The surface this binder covers is a patch of helices and loops on a ferritin/DPS domain-containing protein from Pseudomonadota, where aliphatic and aromatic side chains lie among charged ones. The binder is a three-helix minibinder of 67 residues. All structures and binding effects described here are computed predictions, not measurements.

Target sequence: MGSAKRFRSAPECYASALAIEHEAARRYREFAELLEDHGDRRTAALLRELAHFQEERVAALLTRSKGLALPQLEAWRYSWIDDAPPDKVAHELVYHLMTPHDALAIALGAERRAAAFFRQVGADAEDAGLARLAAEIVEEDEHQIARIEEAIARVPRPFRYGEDYEAFVMC

Starting binder: MTITEMIQEYFKSKERMSREDMEELLRSLEEELKKLKAKGNKSSSDKMIIFAAIKLIGRIKEWLKEN

Predicted starting complex, target first:
Amino acid sequence: MGSAKRFRSAPECYASALAIEHEAARRYREFAELLEDHGDRRTAALLRELAHFQEERVAALLTRSKGLALPQLEAWRYSWIDDAPPDKVAHELVYHLMTPHDALAIALGAERRAAAFFRQVGADAEDAGLARLAAEIVEEDEHQIARIEEAIARVPRPFRYGEDYEAFVMC
Amino acid sequence: MTITEMIQEYFKSKERMSREDMEELLRSLEEELKKLKAKGNKSSSDKMIIFAAIKLIGRIKEWLKEN
């Protein structure tokens, strides 16, 4: 009946934040490796820096949630890659086709989704500590969004790929 | 022909493909992509193949505008 489960406890919110931020960090490192293999060191370096910031947030969330019984969440619902690594053929196809703009657009969508999620966590929070954490994460997400937007303006713009591409990237 | 095979053939043959060849490839890719997107539980490979198909479809559409 309703859409997504609303979070009403600090453990649930920490679990969601950990899942989201951990998946983002892993994704950024994978894209960085791919782009470096293609010789795009500047975009790869930015993606590594984004991954580093996400990893620092994961570490902070783990420390702050230490001792809490965190529920298992469906983390795969927030990722476009959510199970075993793809086979060699699928990886090679993406390797030939992904551009720096693609990687940044996917990162931008992920950061915007994370910011929206934590904005809602903050709006719903009755615990001052959780509200403060959510606000801190939103602020960092906004900073990352601005950095990605600046970087996208500097890379070659791709063709318009239509609704299917936009849905995939912004999902 | 699978999406994977179509993409591999594109990279092998693109310099020799006529406009008609590109139009047929586009039609085939869009048909198979629709089927793959409708699949229920998608593996990581499925998701990456969907991405690759979307990218190639875009490249072909742009080529057709210019040729």
């Amino acid at each position: 009946m309703g859409s997504a489960k609303r979070f009403r406890s600090a453990p649930e919110c920490y679990a969601s934040a950990l899942a989201i931020e951990h998946e983002a960090a892993r994704r950024y490192r994978e894209f960085a490796e791919l782009l470096e293999d293609h010789g795009d060191r500047r975009t790869a370096a930015l993606l590594r820096e984004l991954a580093h910031f996400q990893e620092e947030r994961v570490a902070a969330l783990l420390t702050r949630s230490k001792g809490l019984a965190l529920p298992q969440l469906e983390a795969w619902r927030y990722s476009w890659i959510d199970d075993a690594p793809p086979d060699k053929v699928a990886h090679e196809l993406v390797y030939h086709l992904m551009t720096p703009h693609d990687a940044l657009a996917i990162a931008l969508g992920a950061e915007r989704r994370a910011a929206a999620f934590f904005r809602q966590v903050g709006a719903d929070a009755e615990d001052a500590g959780l509200a403060r954490l959510a606000a801190e994460i939103v602020e960092e997400d906004e900073h990352q969004i601005a950095r990605i937007e600046e970087a996208i303006a500097r890379v070659p713009r791709p063709f318009r790929y239509g609704e299917d591409y936009e849905a995939f990237v912004m999902c | 022909m699978t999406i994977t095979e179509m993409i591999q053939e594109y990279f092998k043959s693109k310099e020799r493909m006529s406009r008609e060849d590109m139009e047929e490839l586009l039609r085939s890719l869009e048909e198979e992509l629709k089927k793959l997107k409708a699949k229920g539980n998608k593996s990581s490979s499925d998701k990456m193949i969907i991405f690759a198909a979307i990218k190639l479809i875009g490249r072909i559409k742009e080529w057709l505008k210019e040729n």

Each mutant is made from, and compared with, the best design so far, called the reference. Replacements are always in the binder.

What does S45P+E62V do to the starting design? Both positions are in helix 3, where S45 grazes target D87 and A90, and E62 just reaches target F159.

Prediction: Binding is essentially unchanged, and the reference stays. P45 rests against target D87, while V62 has no lasting contact. Both positions seem peripheral here, although opposing effects could cancel.

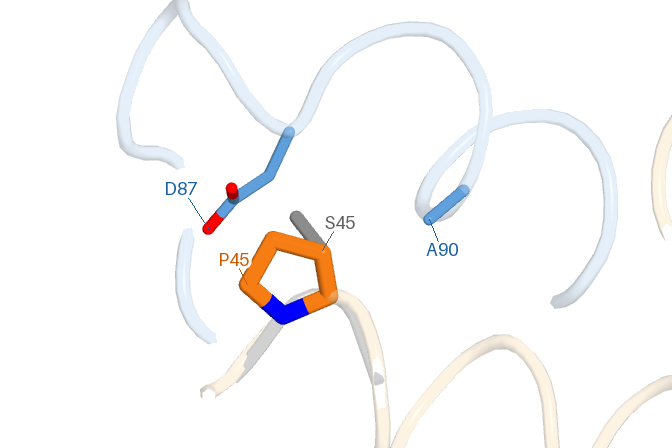
S45P near target D87 and A90, with the old side chain gray, the new one orange and target residues blue. Dashes in these pictures mark polar contacts in a single prediction; the text counts only contacts that most of the models share.

M48, in helix 3, lies against target H91 and V94. How does M48Q fare?

Prediction: The mutant is predicted to bind worse and has no reliable placement on the target. Glutamine is similar in length to methionine, but its polar amide probably suits this nonpolar contact poorly.

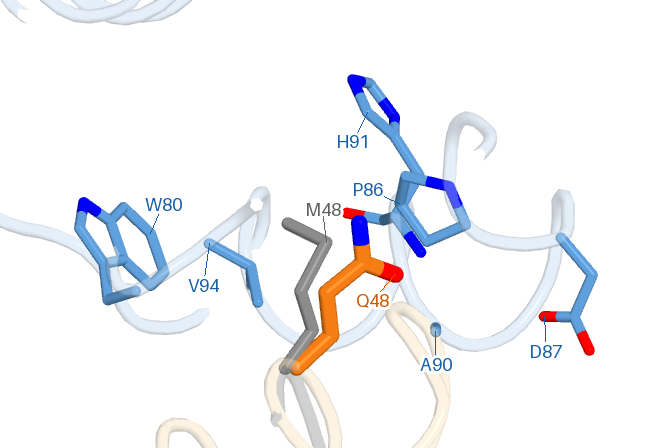
M48Q overlaid on the reference pose, near target W80, H91 and V94.

In helix 3, F51 touches target V94, D102, Y165 and F168, and A52 touches target L93. What follows from F51L+A52I?

Prediction: The predicted effect is negative, and the binding geometry is uncertain. Either the lost ring or the added bulk at position 52 could be responsible.

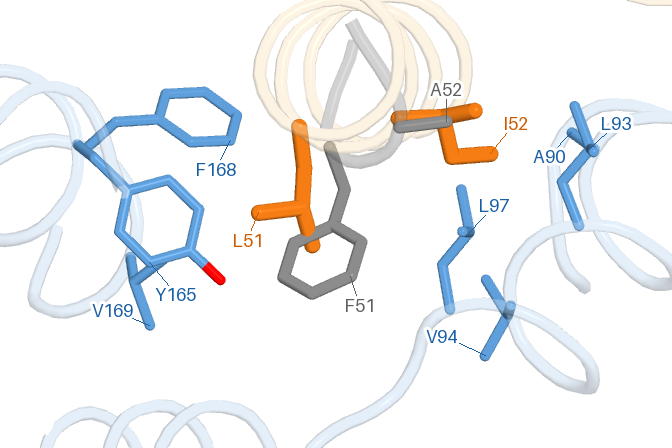
F51L+A52I among target L93, V94, Y165 and F168.

What about F51L alone, which replaces the same ring and leaves A52 in place?

Prediction: This too is predicted to bind worse, with no dependable pose. Losing phenylalanine is enough to do harm, probably because leucine cannot span the same target side chains.

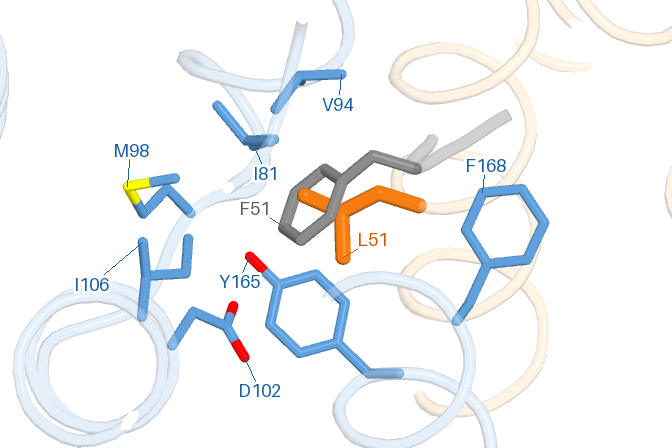
F51L beside target V94, D102, Y165 and F168.

K47, in helix 3, only brushes target F168, while A52 sits against target L93. What is the effect of K47R+A52T?

Prediction: The mutant is predicted to bind far better and becomes the reference. The binder shifts, placing R47 against target R113, despite their like charges, and T52 against target V94. Binder K37 and K42 gain contact with target F168, and binder M48 with target F31. Meanwhile, binder F51 leaves target F168, and binder K55 loses its packing and hydrogen bond with target Y161. The benefit may come from the new seating as a whole, and neither replacement can be credited alone.

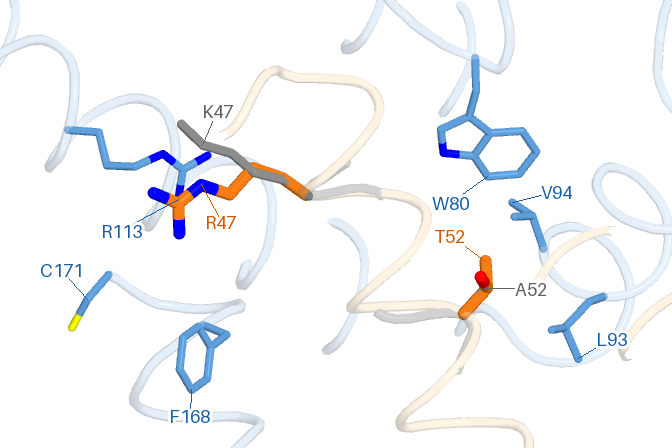
K47R+A52T with the old binder overlaid on the new pose, near target L93, V94, R113 and F168.

Binder F51 now nestles among target M98, D102, I106 and V169. How does F51V compare?

Prediction: The predicted effect is strongly negative, and no clear pose emerges. As with leucine earlier, a smaller aliphatic side chain probably underfills the space the ring occupies.

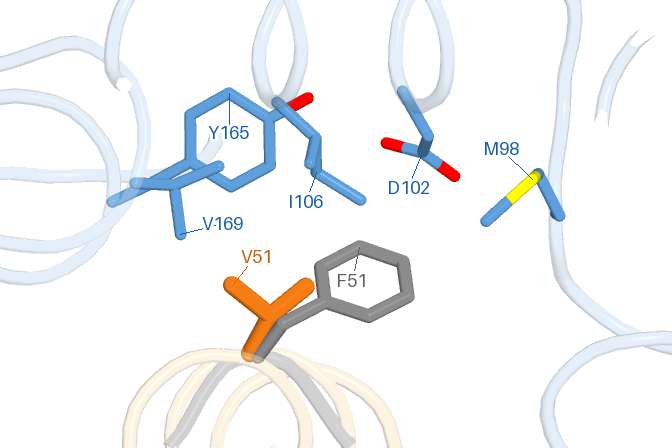
F51V overlaid on the reference pose, among target M98, D102, I106 and V169.

T4, in helix 1, makes only glancing contact with target D87. What does T4K do?

Prediction: The mutant is predicted to bind far worse and cannot be placed with confidence. Lysine might be expected to pair with the aspartate, so the contacts do not explain this result.

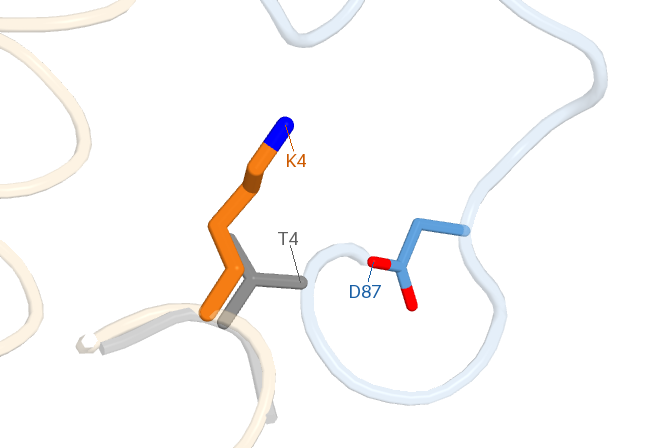
T4K overlaid on the reference pose, beside target D87.

K55, in helix 3, lies along target L97 and D102 and forms a salt bridge with the latter. What happens with K55N?

Prediction: The predicted effect is large and negative. N55 hydrogen-bonds to target D102 and the backbone of target L97, but the salt bridge is gone. Nearby packing rearranges, with binder I7 and T52 gaining target L97 and binder I54 losing target D164 and Y165. A short, neutral amide apparently cannot substitute for lysine's reach and charge.

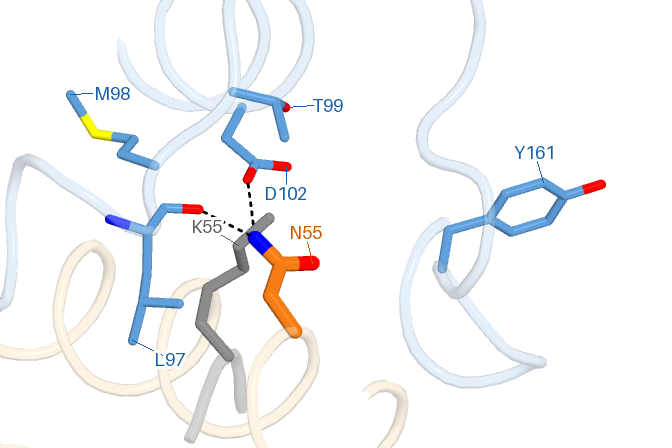
K55N near target L97, D102 and Y161.

F11, in helix 1, touches target L93, and binder K55 pairs with target D102. How does F11Y+K55A fare?

Prediction: It is predicted to bind much worse, without a trustworthy pose. Loss of the salt bridge is a plausible cause, consistent with K55N, but the tyrosine's contribution cannot be separated out.

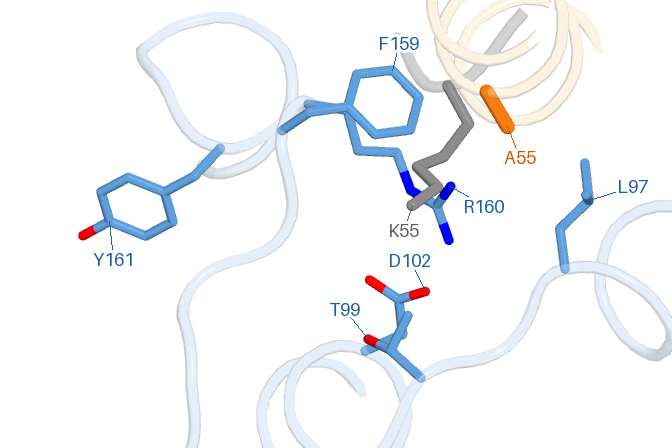
K55A near target L97, D102 and Y161.

In the current reference, binder M48 contacts target F31 and I106. What does M48Q do in this setting?

Prediction: The predicted effect is strongly negative, leaving the pose unresolved. Glutamine is disfavored in both settings, which suggests that this position needs a nonpolar side chain.

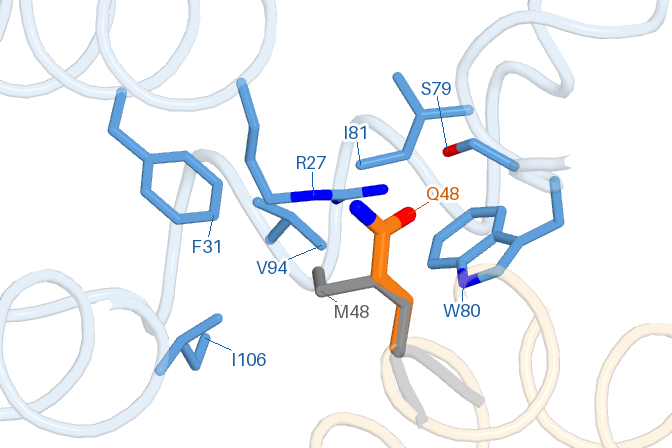
M48Q overlaid on the reference pose, near target F31, W80 and I106.

I54, in helix 3, rests on target D164 and Y165. What is expected of I54R?

Prediction: The mutant is predicted to bind far worse, and its placement is uncertain. Arginine could in principle pair with the aspartate, but compact nonpolar packing against the tyrosine may matter more.

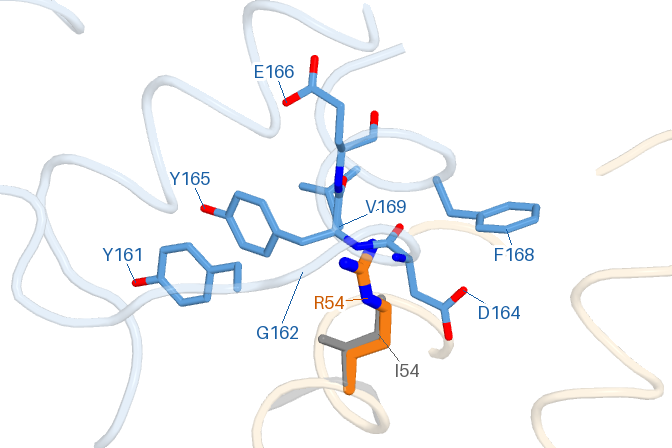
I54R overlaid on the reference pose, near target D164, Y165 and F168.

E62, in helix 3, has no persistent contact with the target. Does E62D make a difference?

Prediction: The predicted effect is large and negative, with no reliable pose. The contacts offer no explanation. Aspartate favors helices less than glutamate does, but so does valine, which was tolerated alongside S45P in the starting design.

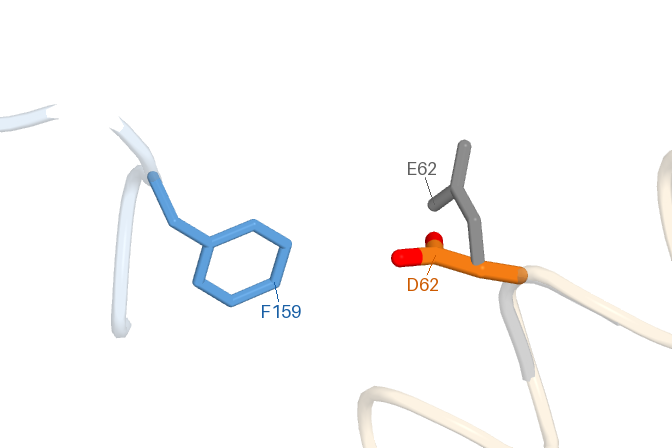
E62D overlaid on the reference pose, near target F159.

Binder R47 lies against target R113, bringing two positive charges together. What comes of R47M?

Prediction: The mutant is predicted to bind far worse. Binder M47 and F51 settle on target F168, while binder K37 loses target D164 and F168, and binder F11 loses target L93. Several contacts resemble those of the starting design, so arginine may help maintain the shifted seating despite the nearby charge.

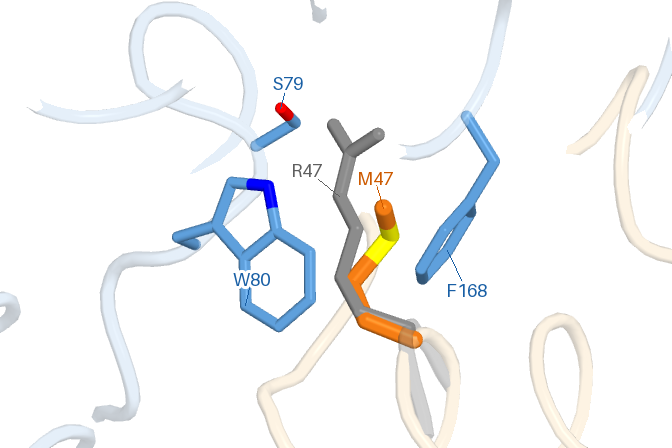
R47M with the old binder overlaid on the new pose, near target S79, W80 and F168.

Binder M48 touches target F31 and I106, and binder K55 touches target L97 and D102. How does the combination M48Q+K55N behave?

Prediction: The predicted effect is strongly negative, and no convincing complex emerges. Each replacement is unfavorable alone, and neither appears to compensate for the other.

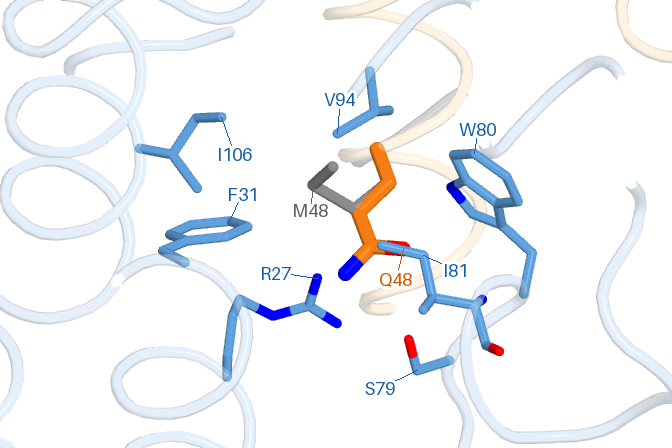
M48Q overlaid on the reference pose, with target F31, V94 and I106.

I7, in helix 1, leans on target L93. What does I7L do?

Prediction: This mutant is predicted to bind better and becomes the reference. L7 reaches both L93 and V94 of the target. Binder K55 regains its hydrogen bond to target Y161, while binder M48 loses target F31. Leucine branches farther from the backbone than isoleucine, which may fit this hydrophobic stretch more closely.

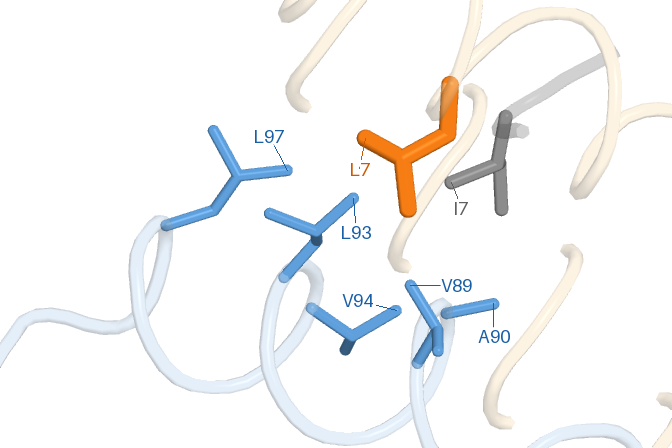
I7L beside target A90, L93, V94 and L97.

Binder I54 still sits against target D164 and Y165. How does I54S compare?

Prediction: The predicted effect is strongly negative, with the pose left in doubt. Both a small polar residue and a long charged one are disfavored here, pointing to a need for nonpolar bulk.

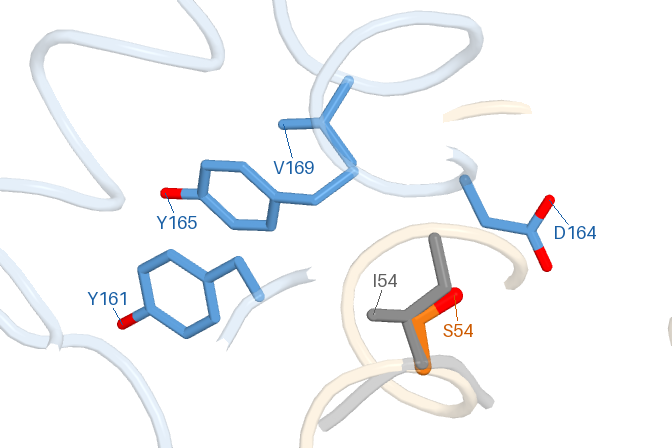
I54S overlaid on the reference pose, near target D164 and Y165.

T4, in helix 1, now contacts target A90, and R59, in helix 3, contacts target L97. What results from T4K+R59Y?

Prediction: The mutant is predicted to bind worse. K4 forms a salt bridge with target D87, but Y59 finds no steady partner and binder T52 loses target V94. The lost packing may outweigh the new charge pair, though T4K alone was also unfavorable in the previous reference.

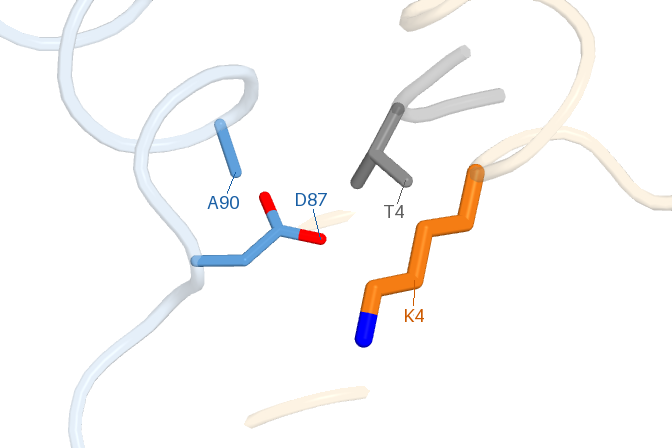
T4K near target D87 and A90.

The best design overall carries I7L+K47R+A52T. It is predicted to bind far better than the starting binder, and its interface is modelled with confidence.

Final binder: MTITEMLQEYFKSKERMSREDMEELLRSLEEELKKLKAKGNKSSSDRMIIFTAIKLIGRIKEWLKEN

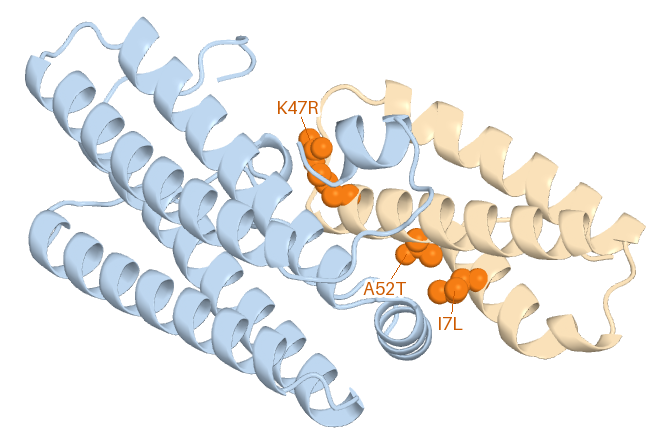
The final complex, with the target pale blue, the binder pale orange and the side chains of I7L+K47R+A52T as orange spheres.

The predictions favor a binder that covers this target's hydrophobic surface with helices 1 and 3. On helix 3, they favor an aromatic F51 among target V94, M98, I106 and V169, a nonpolar M48 on target I106, and a nonpolar I54 on target Y165. On helix 1, leucine is preferred to isoleucine at position 7, against target L93 and V94, with binder F11 alongside.

Around this core, the predictions favor a long, positive K55 paired with target D102, and R47 together with T52 for the shifted seating. Binder K37 and E62 add modelled salt bridges to target D164 and R160, respectively. The replacements to avoid are smaller aliphatic residues at 51, polar ones at 48 or 54, short neutral ones at 55, methionine at 47, lysine at 4 and aspartate at 62.